Side-chain changes in a nanobody directed at a Nocardiopsaceae cAMP-binding domain

A tryptophan, set on a helix among aliphatic and charged side chains, is the most distinctive residue of the site considered here. The target is a cAMP-binding domain from Nocardiopsaceae, of the kind found in CRP and in regulatory subunits of cAMP-dependent protein kinases, and the binder is a 121-residue nanobody. All structures and effects on binding described here are computed, and none is measured.

Target sequence: MVRQGFGGLLRDDQWEALVRAGSPRVHRTAVPIMGQGDRDDTVHLLLGGNVKVSVLLRDGTEALVAIRGPGEVLGEMSVLSGLPRTTTVRAVRASCSTHVIPGVRFRSLVRTMRLERLLWEHIVRRQQESEELRTEMAKLGSRRRLAETMLRLAGPPAADPGTVELHLTQREIGEAVGRSLSWVQTEIRRLREAGVVSTGRRSLIIHGAERLRGALADDAGARTD

Starting nanobody: QVQLVESGGGVVQPGRSLRLSCAASGFTISDNIMGWYRQAPGKQRELVASIFGKLGFTYYADSVKGRFTISRDNSKNTMYLQMNSLKPEDTAVYYCAKMNDPALPGSYIVWGQGTQVTVSS

Folding the sequences together gives this model.
Amino acid sequence: MVRQGFGGLLRDDQWEALVRAGSPRVHRTAVPIMGQGDRDDTVHLLLGGNVKVSVLLRDGTEALVAIRGPGEVLGEMSVLSGLPRTTTVRAVRASCSTHVIPGVRFRSLVRTMRLERLLWEHIVRRQQESEELRTEMAKLGSRRRLAETMLRLAGPPAADPGTVELHLTQREIGEAVGRSLSWVQTEIRRLREAGVVSTGRRSLIIHGAERLRGALADDAGARTD
Amino acid sequence: QVQLVESGGGVVQPGRSLRLSCAASGFTISDNIMGWYRQAPGKQRELVASIFGKLGFTYYADSVKGRFTISRDNSKNTMYLQMNSLKPEDTAVYYCAKMNDPALPGSYIVWGQGTQVTVSS
Repeated sequence: MVRQGFGGLLRDDQWEALVRAGSPRVHRTAVPIMGQGDRDDTVHLLLGGNVKVSVLLRDGTEALVAIRGPGEVLGEMSVLSGLPRTTTVRAVRASCSTHVIPGVRFRSLVRTMRLERLLWEHIVRRQQESEELRTEMAKLGSRRRLAETMLRLAGPPAADPGTVELHLTQREIGEAVGRSLSWVQTEIRRLREAGVVSTGRRSLIIHGAERLRGALADDAGARTD
Repeated sequence: QVQLVESGGGVVQPGRSLRLSCAASGFTISDNIMGWYRQAPGKQRELVASIFGKLGFTYYADSVKGRFTISRDNSKNTMYLQMNSLKPEDTAVYYCAKMNDPALPGSYIVWGQGTQVTVSS
């Protein structure tokens, strides 16, 4: 299994050492793993399942900003900076499994295992992704933004070549794109009728990244945002 | 409002030292991830050194490790970069930065204006 995020930069022995330092936890969707504004001093190694990362905006709406999968280290930035959590993290589906490490121990492990260089590579990678995202989204109409958001939030390609499974509800897609549920439902219906997506159990199956981009490209060619 | 003001750049001969300063306002540097970046002509901007949070974890790029030291004075809300044994390859504009939050996609780096360091014989 390919580890995501910081865990993806570690050798197997390094990852296993972090896992052994933590205690197992199982999280249900109803209770957040960590909440925006919380001051708890822990990190979670994500071992199974996916989590969604969200932000409560000043206008009271919730924005979905990321989906994270196994291999991610969650909550490390607040542990390293001393600031409160900046996002809320929840299991996406029925549950997820983590190993929790107290912040004091995590900080010690980073030093004793000499992980500073890999941590910085992770930070630089996330910074570059954020810059690219901001640039792309600033120039896109809503339909192109839907396509790129769906592809970014989808997991690794499925075993079936050319298909990708998006494990989000249409309401969650709306939160990620910044559009209403009804708008998303309309666009997804059109994609289904075109054979570009199909519905799975609490998921959408995307039948080709280029097909999705093509089906939603009309916004980019004819409009200014 | 958040501001970062660098100072201390100049022209020096190889082997000499410079100390850069970054005065921060509108936020507390010890509660953030702070970094020094540099950009040589025709090159991409690169992270040189950083200092994390209240415990002050530090990181250095391999090209400067052992020669550069990042530090801060929290009472003055000021970060420093001590640059020893300077080489012509260190010639660049140096930027102080409040680094973005990797846990929050779309968050911004806040940059200072930059200070020129030139190492030449």

Numbering is sequential along each chain and follows no antibody scheme. In the starting model, binder Ile33, Leu47, Ser50, Phe52 and Tyr59 gather around target Trp120, and framework Asp62 forms a salt bridge with target Arg117. CDR3 reaches target residues that include Met77, Thr86, Gln127 and Ser130. Each variant is made from, and compared with, the template, meaning the best design so far.

(1) Changing binder phenylalanine 52 to valine, phenylalanine 57 to histidine and asparagine 100 to phenylalanine gives a variant that ranks far lower. In the template, Phe52 of CDR2 lies against target Leu80, Leu119, Trp120 and Ile123, Phe57 grazes Leu80, and Asn100 of CDR3 meets Gln127. The variant cannot be placed reliably on the target. Valine may be too small for this hydrophobic patch, but the three effects cannot be separated.

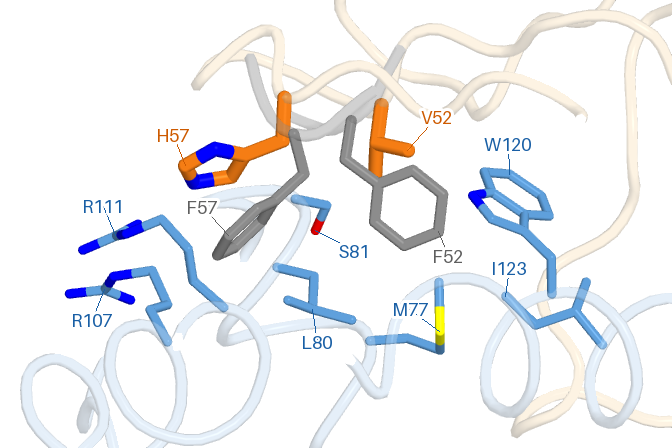
Binder phenylalanine 52 to valine and phenylalanine 57 to histidine near target Leu80, Trp120 and Ile123, with old side chains in gray, new ones in orange and target residues in blue. Each close-up shows one of several predicted models, with close polar atoms joined by dashes; some don't hold up in repeat predictions, and the text doesn't count them.

(2) Aspartate 31 to serine with aspartate 101 to phenylalanine leaves the ranking about level, and the template stays. Either residue at CDR1 position 31 rests on target Leu83. In CDR3, position 101 trades a hydrogen bond to target Thr86 for packing against Met77. Binder Ser50 also loses its hydrogen bond to Trp120, and Pro105 its contact with target Val65, so gains and losses may cancel.

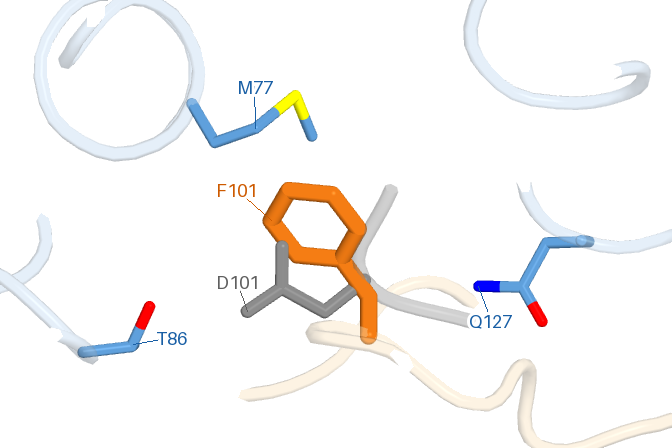
Binder aspartate 101 to phenylalanine, with target Met77, Thr86 and Gln127.

(3) Glycine 56 to alanine with methionine 99 to phenylalanine is predicted to stabilize the complex, and both changes enter the template. Position 56 in CDR2 has no lasting target contact in either form. In CDR3, Met99 only brushes target Trp120 and Gln127, whereas Phe99 settles against Gln127. Binder Phe57 gains contact with Trp120, while Leu47 and the Ser50 hydrogen bond release it and Phe52 leaves target Leu80. The broad, rigid ring is a plausible contributor, although alanine could also help by restricting its loop.

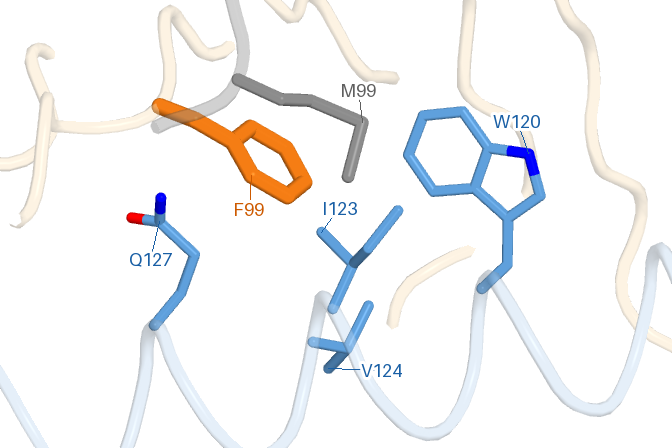
Binder methionine 99 to phenylalanine, with target Trp120, Ile123, Val124 and Gln127.

(4) The variant combining phenylalanine 52 to asparagine, leucine 55 to tyrosine and leucine 104 to lysine ranks far lower. In the template, Phe52 contacts target Met77, Ser81 and Trp120, Leu55 of CDR2 makes a backbone hydrogen bond with Ser81, and Leu104 of CDR3 touches target Val55. No dependable model of the new complex emerges. Making two hydrophobic contact residues polar is a likely cost, though no change is tested alone.

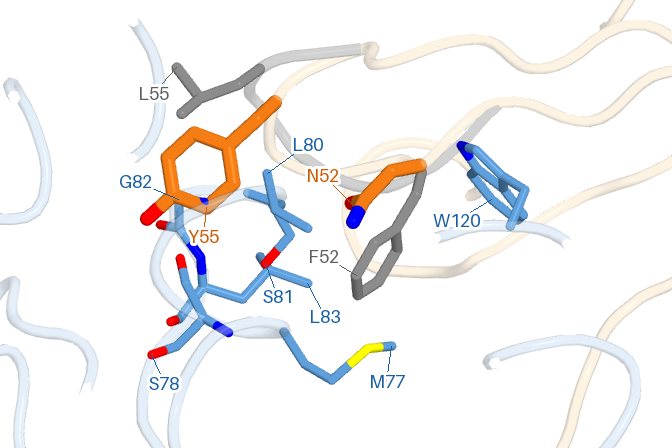
Binder leucine 55 to tyrosine and phenylalanine 52 to asparagine, laid onto the template's pose near target Met77, Ser81, Gly82 and Trp120.

(5) On its own, leucine 104 to aspartate is predicted to destabilize the complex. The leucine packs against Val55 on a target strand, while the aspartate merely skims target Val65. A carboxylate is presumably a poor partner for these valines, and a new contact between binder Leu55 and target Arg107 does not make up the difference.

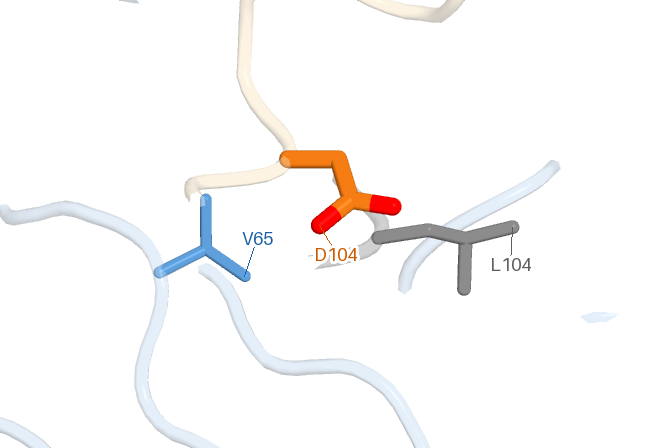
Binder leucine 104 to aspartate near target Val65, with the old binder laid onto the new pose.

(6) Glycine 106 to glutamate, in CDR3, ranks lower. Both residues make only glancing contact with target Arg134, and no salt bridge forms despite the opposite charges. Elsewhere, binder Phe52 exchanges target Met77 for Leu80 and Ile123, and binder Leu47 replaces Phe57 on Trp120. The loop may need the flexibility of glycine, but the local contacts do not explain the result.

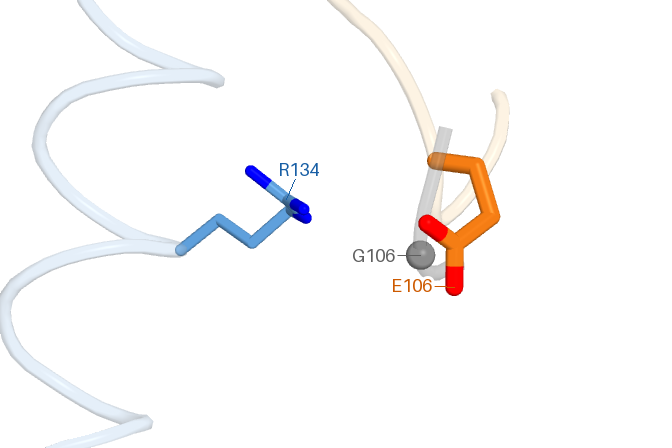
Binder glycine 106 to glutamate, with target Arg134.

(7) A large predicted destabilization follows from aspartate 31 to leucine. Neither side chain does more than graze target Leu83, so the added hydrophobic surface finds little to cover. Binder Phe52 loses target Met77 and Ser81, and Lys54 loses Leu83, while Leu55 picks up target Arg107 and Phe57 picks up Val110 and Arg111. The cost may therefore be indirect, arising from a change in how CDR2 sits.

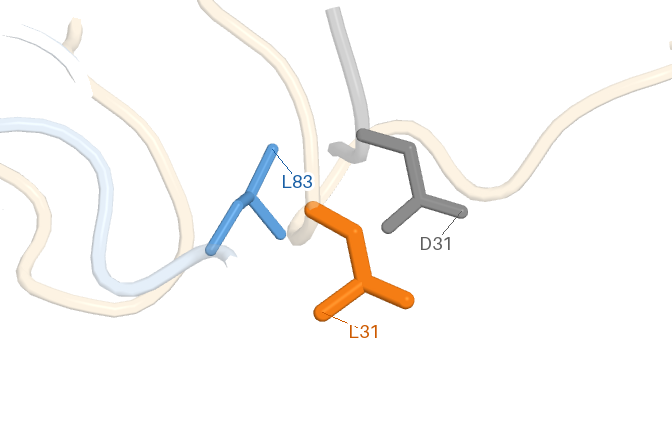
Binder aspartate 31 to leucine, with target Leu83.

(8) Together, phenylalanine 99 to valine, proline 102 to threonine and isoleucine 109 to lysine rank far lower. In the template's CDR3, Phe99 lies on target Gln127, Pro102 touches the target only lightly, and Ile109 meets Glu131 through packing and a backbone hydrogen bond. The variant's position is too uncertain to show whether lysine pairs with that glutamate. Lost packing at 99 or 109 is a possible cause.

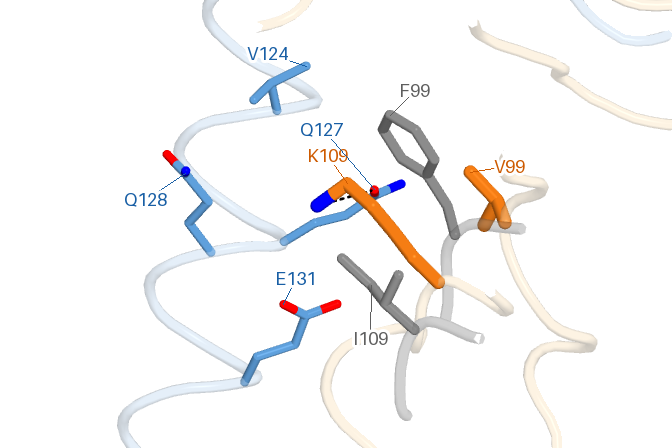
Binder isoleucine 109 to lysine and phenylalanine 99 to valine, with target Val124, Gln127, Gln128 and Glu131.

(9) Aspartate 101 to phenylalanine, now made alone, ranks higher and is carried forward. Asp101 has no persistent partner in this template, whereas the ring packs against target Met77, Leu83 and Thr86, and binder Pro102 also gains Thr86. A largely nonpolar patch thus appears to receive a suitable cover. In variant 2 the same change cost a hydrogen bond and came with serine 31 in an earlier template, any of which may account for the different outcome.

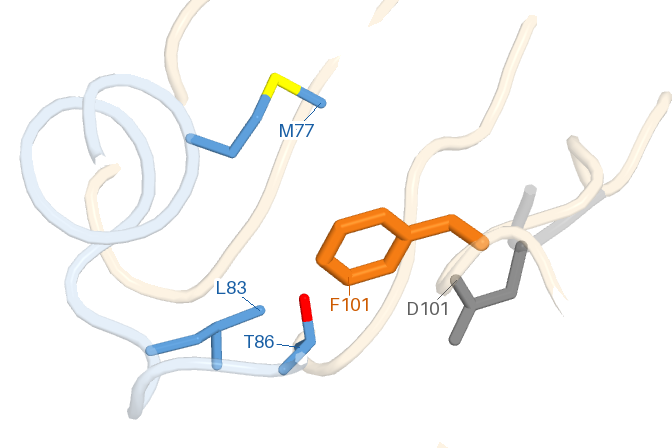
Binder aspartate 101 to phenylalanine, with target Met77, Leu83 and Thr86.

(10) Threonine 58 to lysine is predicted to destabilize the complex strongly. Thr58 in CDR2 has a backbone hydrogen bond to target Trp120, which Lys58 scarcely contacts. The β-branched threonine may hold the main chain in the shape that this bond requires, so a side chain can matter even when the backbone makes the contact.

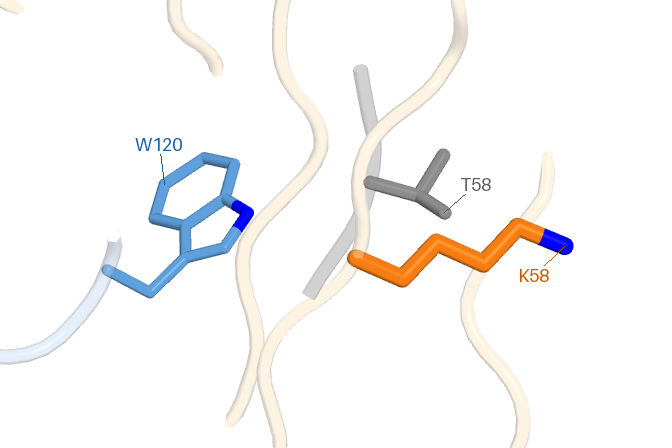
Binder threonine 58 to lysine, with target Trp120.

(11) With phenylalanine 57 to tyrosine, the design ranks far lower. The ring keeps target Leu80, Glu116 and Trp120 but loses Leu119. Binder Phe99 also comes off target Ile123, although Phe52 gains Leu80. The added hydroxyl may be hard to accommodate beside the leucines, displacing the ring and disturbing nearby packing.

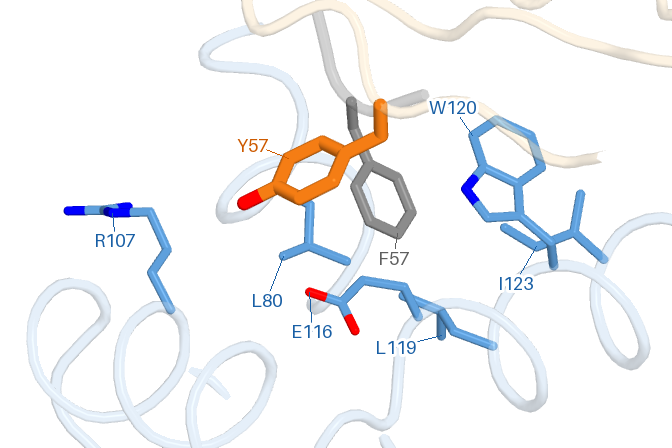
Binder phenylalanine 57 to tyrosine, with target Leu80, Glu116, Leu119 and Trp120.

(12) Leucine 55 to isoleucine with phenylalanine 99 to asparagine also ranks far lower. Leu55 lies along target Ser81 and Gly82, with a main-chain hydrogen bond to Ser81, while Ile55 lacks that bond and contacts Leu80 and Arg107. Phe99 covers target Ile123, Val124 and Gln127, but Asn99 hardly reaches the helix, and neighboring Asn100 loses its backbone hydrogen bond to Gln127. Either change could be responsible.

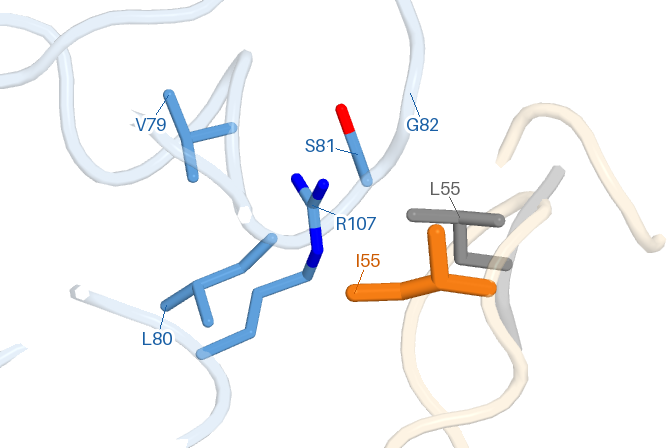
Binder leucine 55 to isoleucine, with target Leu80, Ser81, Gly82 and Arg107.

(13) Tyrosine 59 to leucine, proline 102 to tyrosine and tyrosine 108 to arginine are jointly predicted to stabilize the complex, and this variant becomes the template. In CDR2, Leu59 retains the tyrosine's contact with target Trp120 and adds Glu116 and Leu119. Where Pro102 met target Thr86, the larger Tyr102 reaches Val53, Val65 and Thr87 and makes a backbone hydrogen bond to Ser130. Arg108 largely gives up the former packing on target Arg134. The whole binder shifts, with Ile33 moving from Trp120 to Met77 and Ser81, and Leu47 returning to Trp120. Broader packing at 59 and 102 is a reasonable explanation, but the credit belongs to the set.

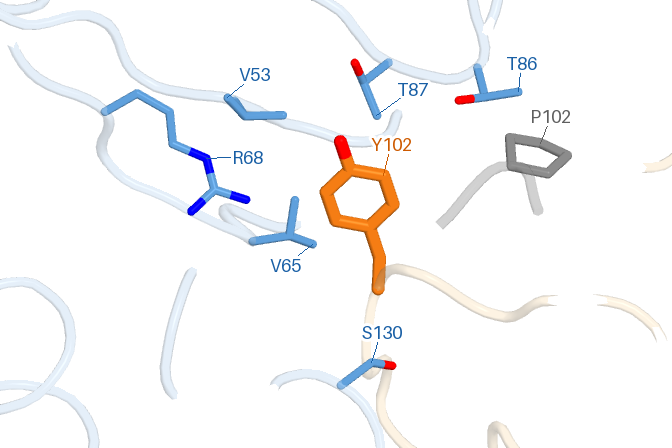
Binder proline 102 to tyrosine near target Val53, Val65, Thr87 and Ser130, with the old binder laid onto the new pose.

(14) Combining phenylalanine 57 to lysine, asparagine 100 to histidine and proline 105 to alanine produces a large predicted destabilization. Lys57 keeps target Leu80 and forms a salt bridge with Glu116, but loses the ring's contacts with Val110 and Leu119. His100 lacks the backbone hydrogen bonds of Asn100 to target Gln127 and Ser130, and position 105 has no stable contact either way. The new charge pair apparently cannot offset these losses.

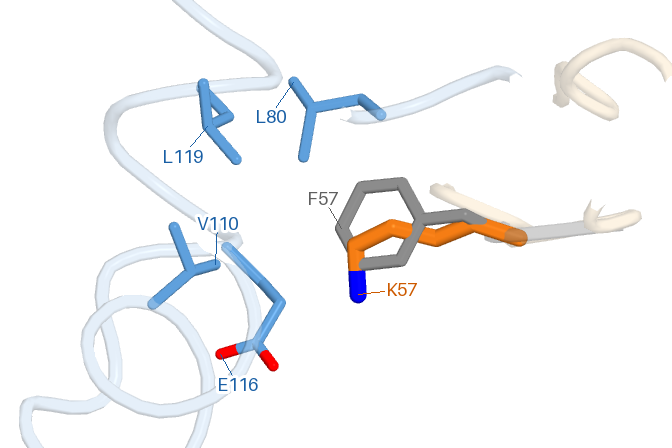
Binder phenylalanine 57 to lysine, with target Leu80, Val110, Glu116 and Leu119.

(15) The ranking is essentially unchanged by serine 50 to phenylalanine with proline 105 to methionine, and neither is kept. In CDR2, Phe50 packs against target Trp120 and Ile123, which serine only brushes, while Met105 finds no steady partner. Binder Tyr102 gains a hydrogen bond to target Arg68, but Ile33 leaves Met77 and Ser81, and Leu47 slides from Ile123 to Val124. The extra bulk seems to redistribute packing without improving it.

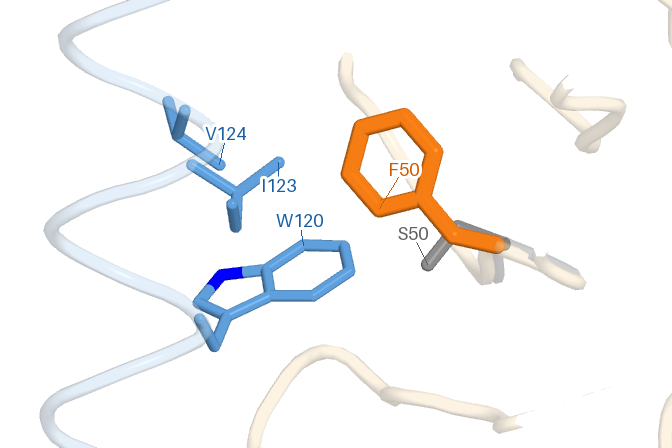
Binder serine 50 to phenylalanine, with target Trp120, Ile123 and Val124.

(16) Aspartate 31 to phenylalanine with isoleucine 33 to aspartate, both in CDR1, ranks far lower. In the template, Asp31 is at the margin of target Leu83, and Ile33 rests on Met77 and Ser81. The variant adopts no trustworthy pose. A charge beside the methionine is probably unfavorable, but variant 7 suggests that a large hydrophobic residue at 31 can be costly by itself.

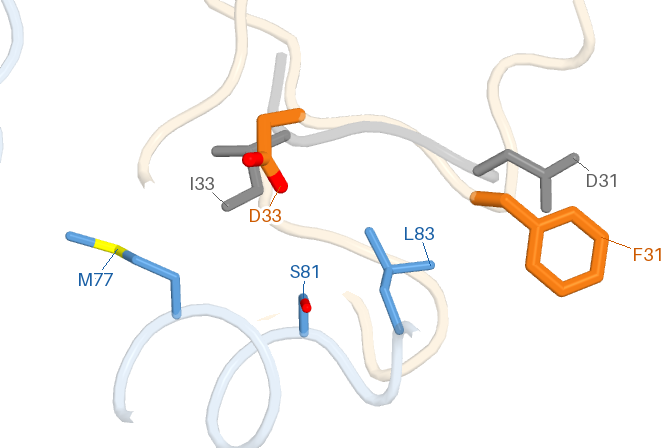
Binder isoleucine 33 to aspartate and aspartate 31 to phenylalanine, laid onto the template's pose near target Met77, Ser81 and Leu83.

(17) Phenylalanine 52 to leucine with phenylalanine 57 to histidine is predicted to destabilize the complex. Leu52 holds target Ser81 and Ile123 but loses Leu80, while His57 only skims Leu80 and leaves Val110 and Leu119. Binder Leu47 also loses Ile123. The smaller residues, one of them polar, seem to cover this hydrophobic surface less well.

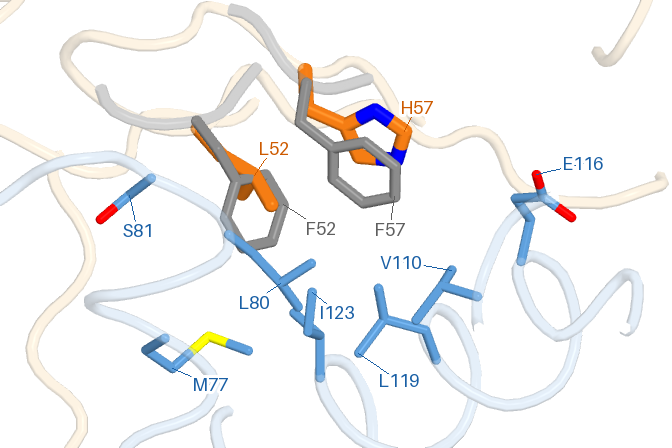
Binder phenylalanine 52 to leucine and phenylalanine 57 to histidine, with target Leu80, Ser81, Val110, Leu119 and Ile123.

The best design overall is variant 13, which ranks far higher than the start and has a confidently predicted interface. It carries Ala56 and Phe99 from variant 3, Phe101 from variant 9, and its own Leu59, Tyr102 and Arg108.

Final nanobody: QVQLVESGGGVVQPGRSLRLSCAASGFTISDNIMGWYRQAPGKQRELVASIFGKLAFTLYADSVKGRFTISRDNSKNTMYLQMNSLKPEDTAVYYCAKFNFYALPGSRIVWGQGTQVTVSS

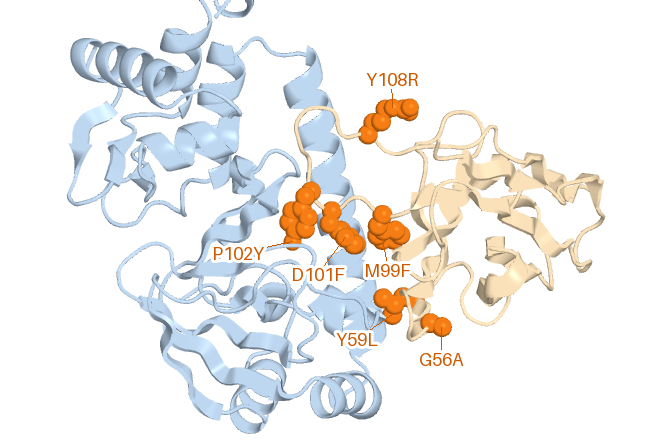
The whole final complex, with the target in pale blue, the binder in pale orange and side chains that differ from the start as orange spheres.

The predictions favor a binder that covers the target's hydrophobic surface around Met77, Leu80, Leu119, Trp120 and Ile123. Phenylalanines at binder positions 52, 57, 99 and 101 supply much of that cover, supported by aliphatic residues at 33, 47 and 59, while Tyr102 extends it to target Val53 and Val65. The favored pose also keeps backbone hydrogen bonds from binder Lys54 and Leu55 to target Ser81, from Asn100 to Gln127 and Ser130, and from Tyr102 to Ser130, along with the salt bridge between binder Asp62 and target Arg117.

Single changes to the binder argue against leucine at 31, tyrosine at 57, lysine at 58, aspartate at 104 and glutamate at 106. Combined changes argue, less directly, against smaller or polar residues at 52, 57 and 99 and against a charge at 33. Overall, the predictions favor well-fitted nonpolar side chains that preserve the backbone hydrogen bonds over new charges or bulk that merely displaces existing contacts.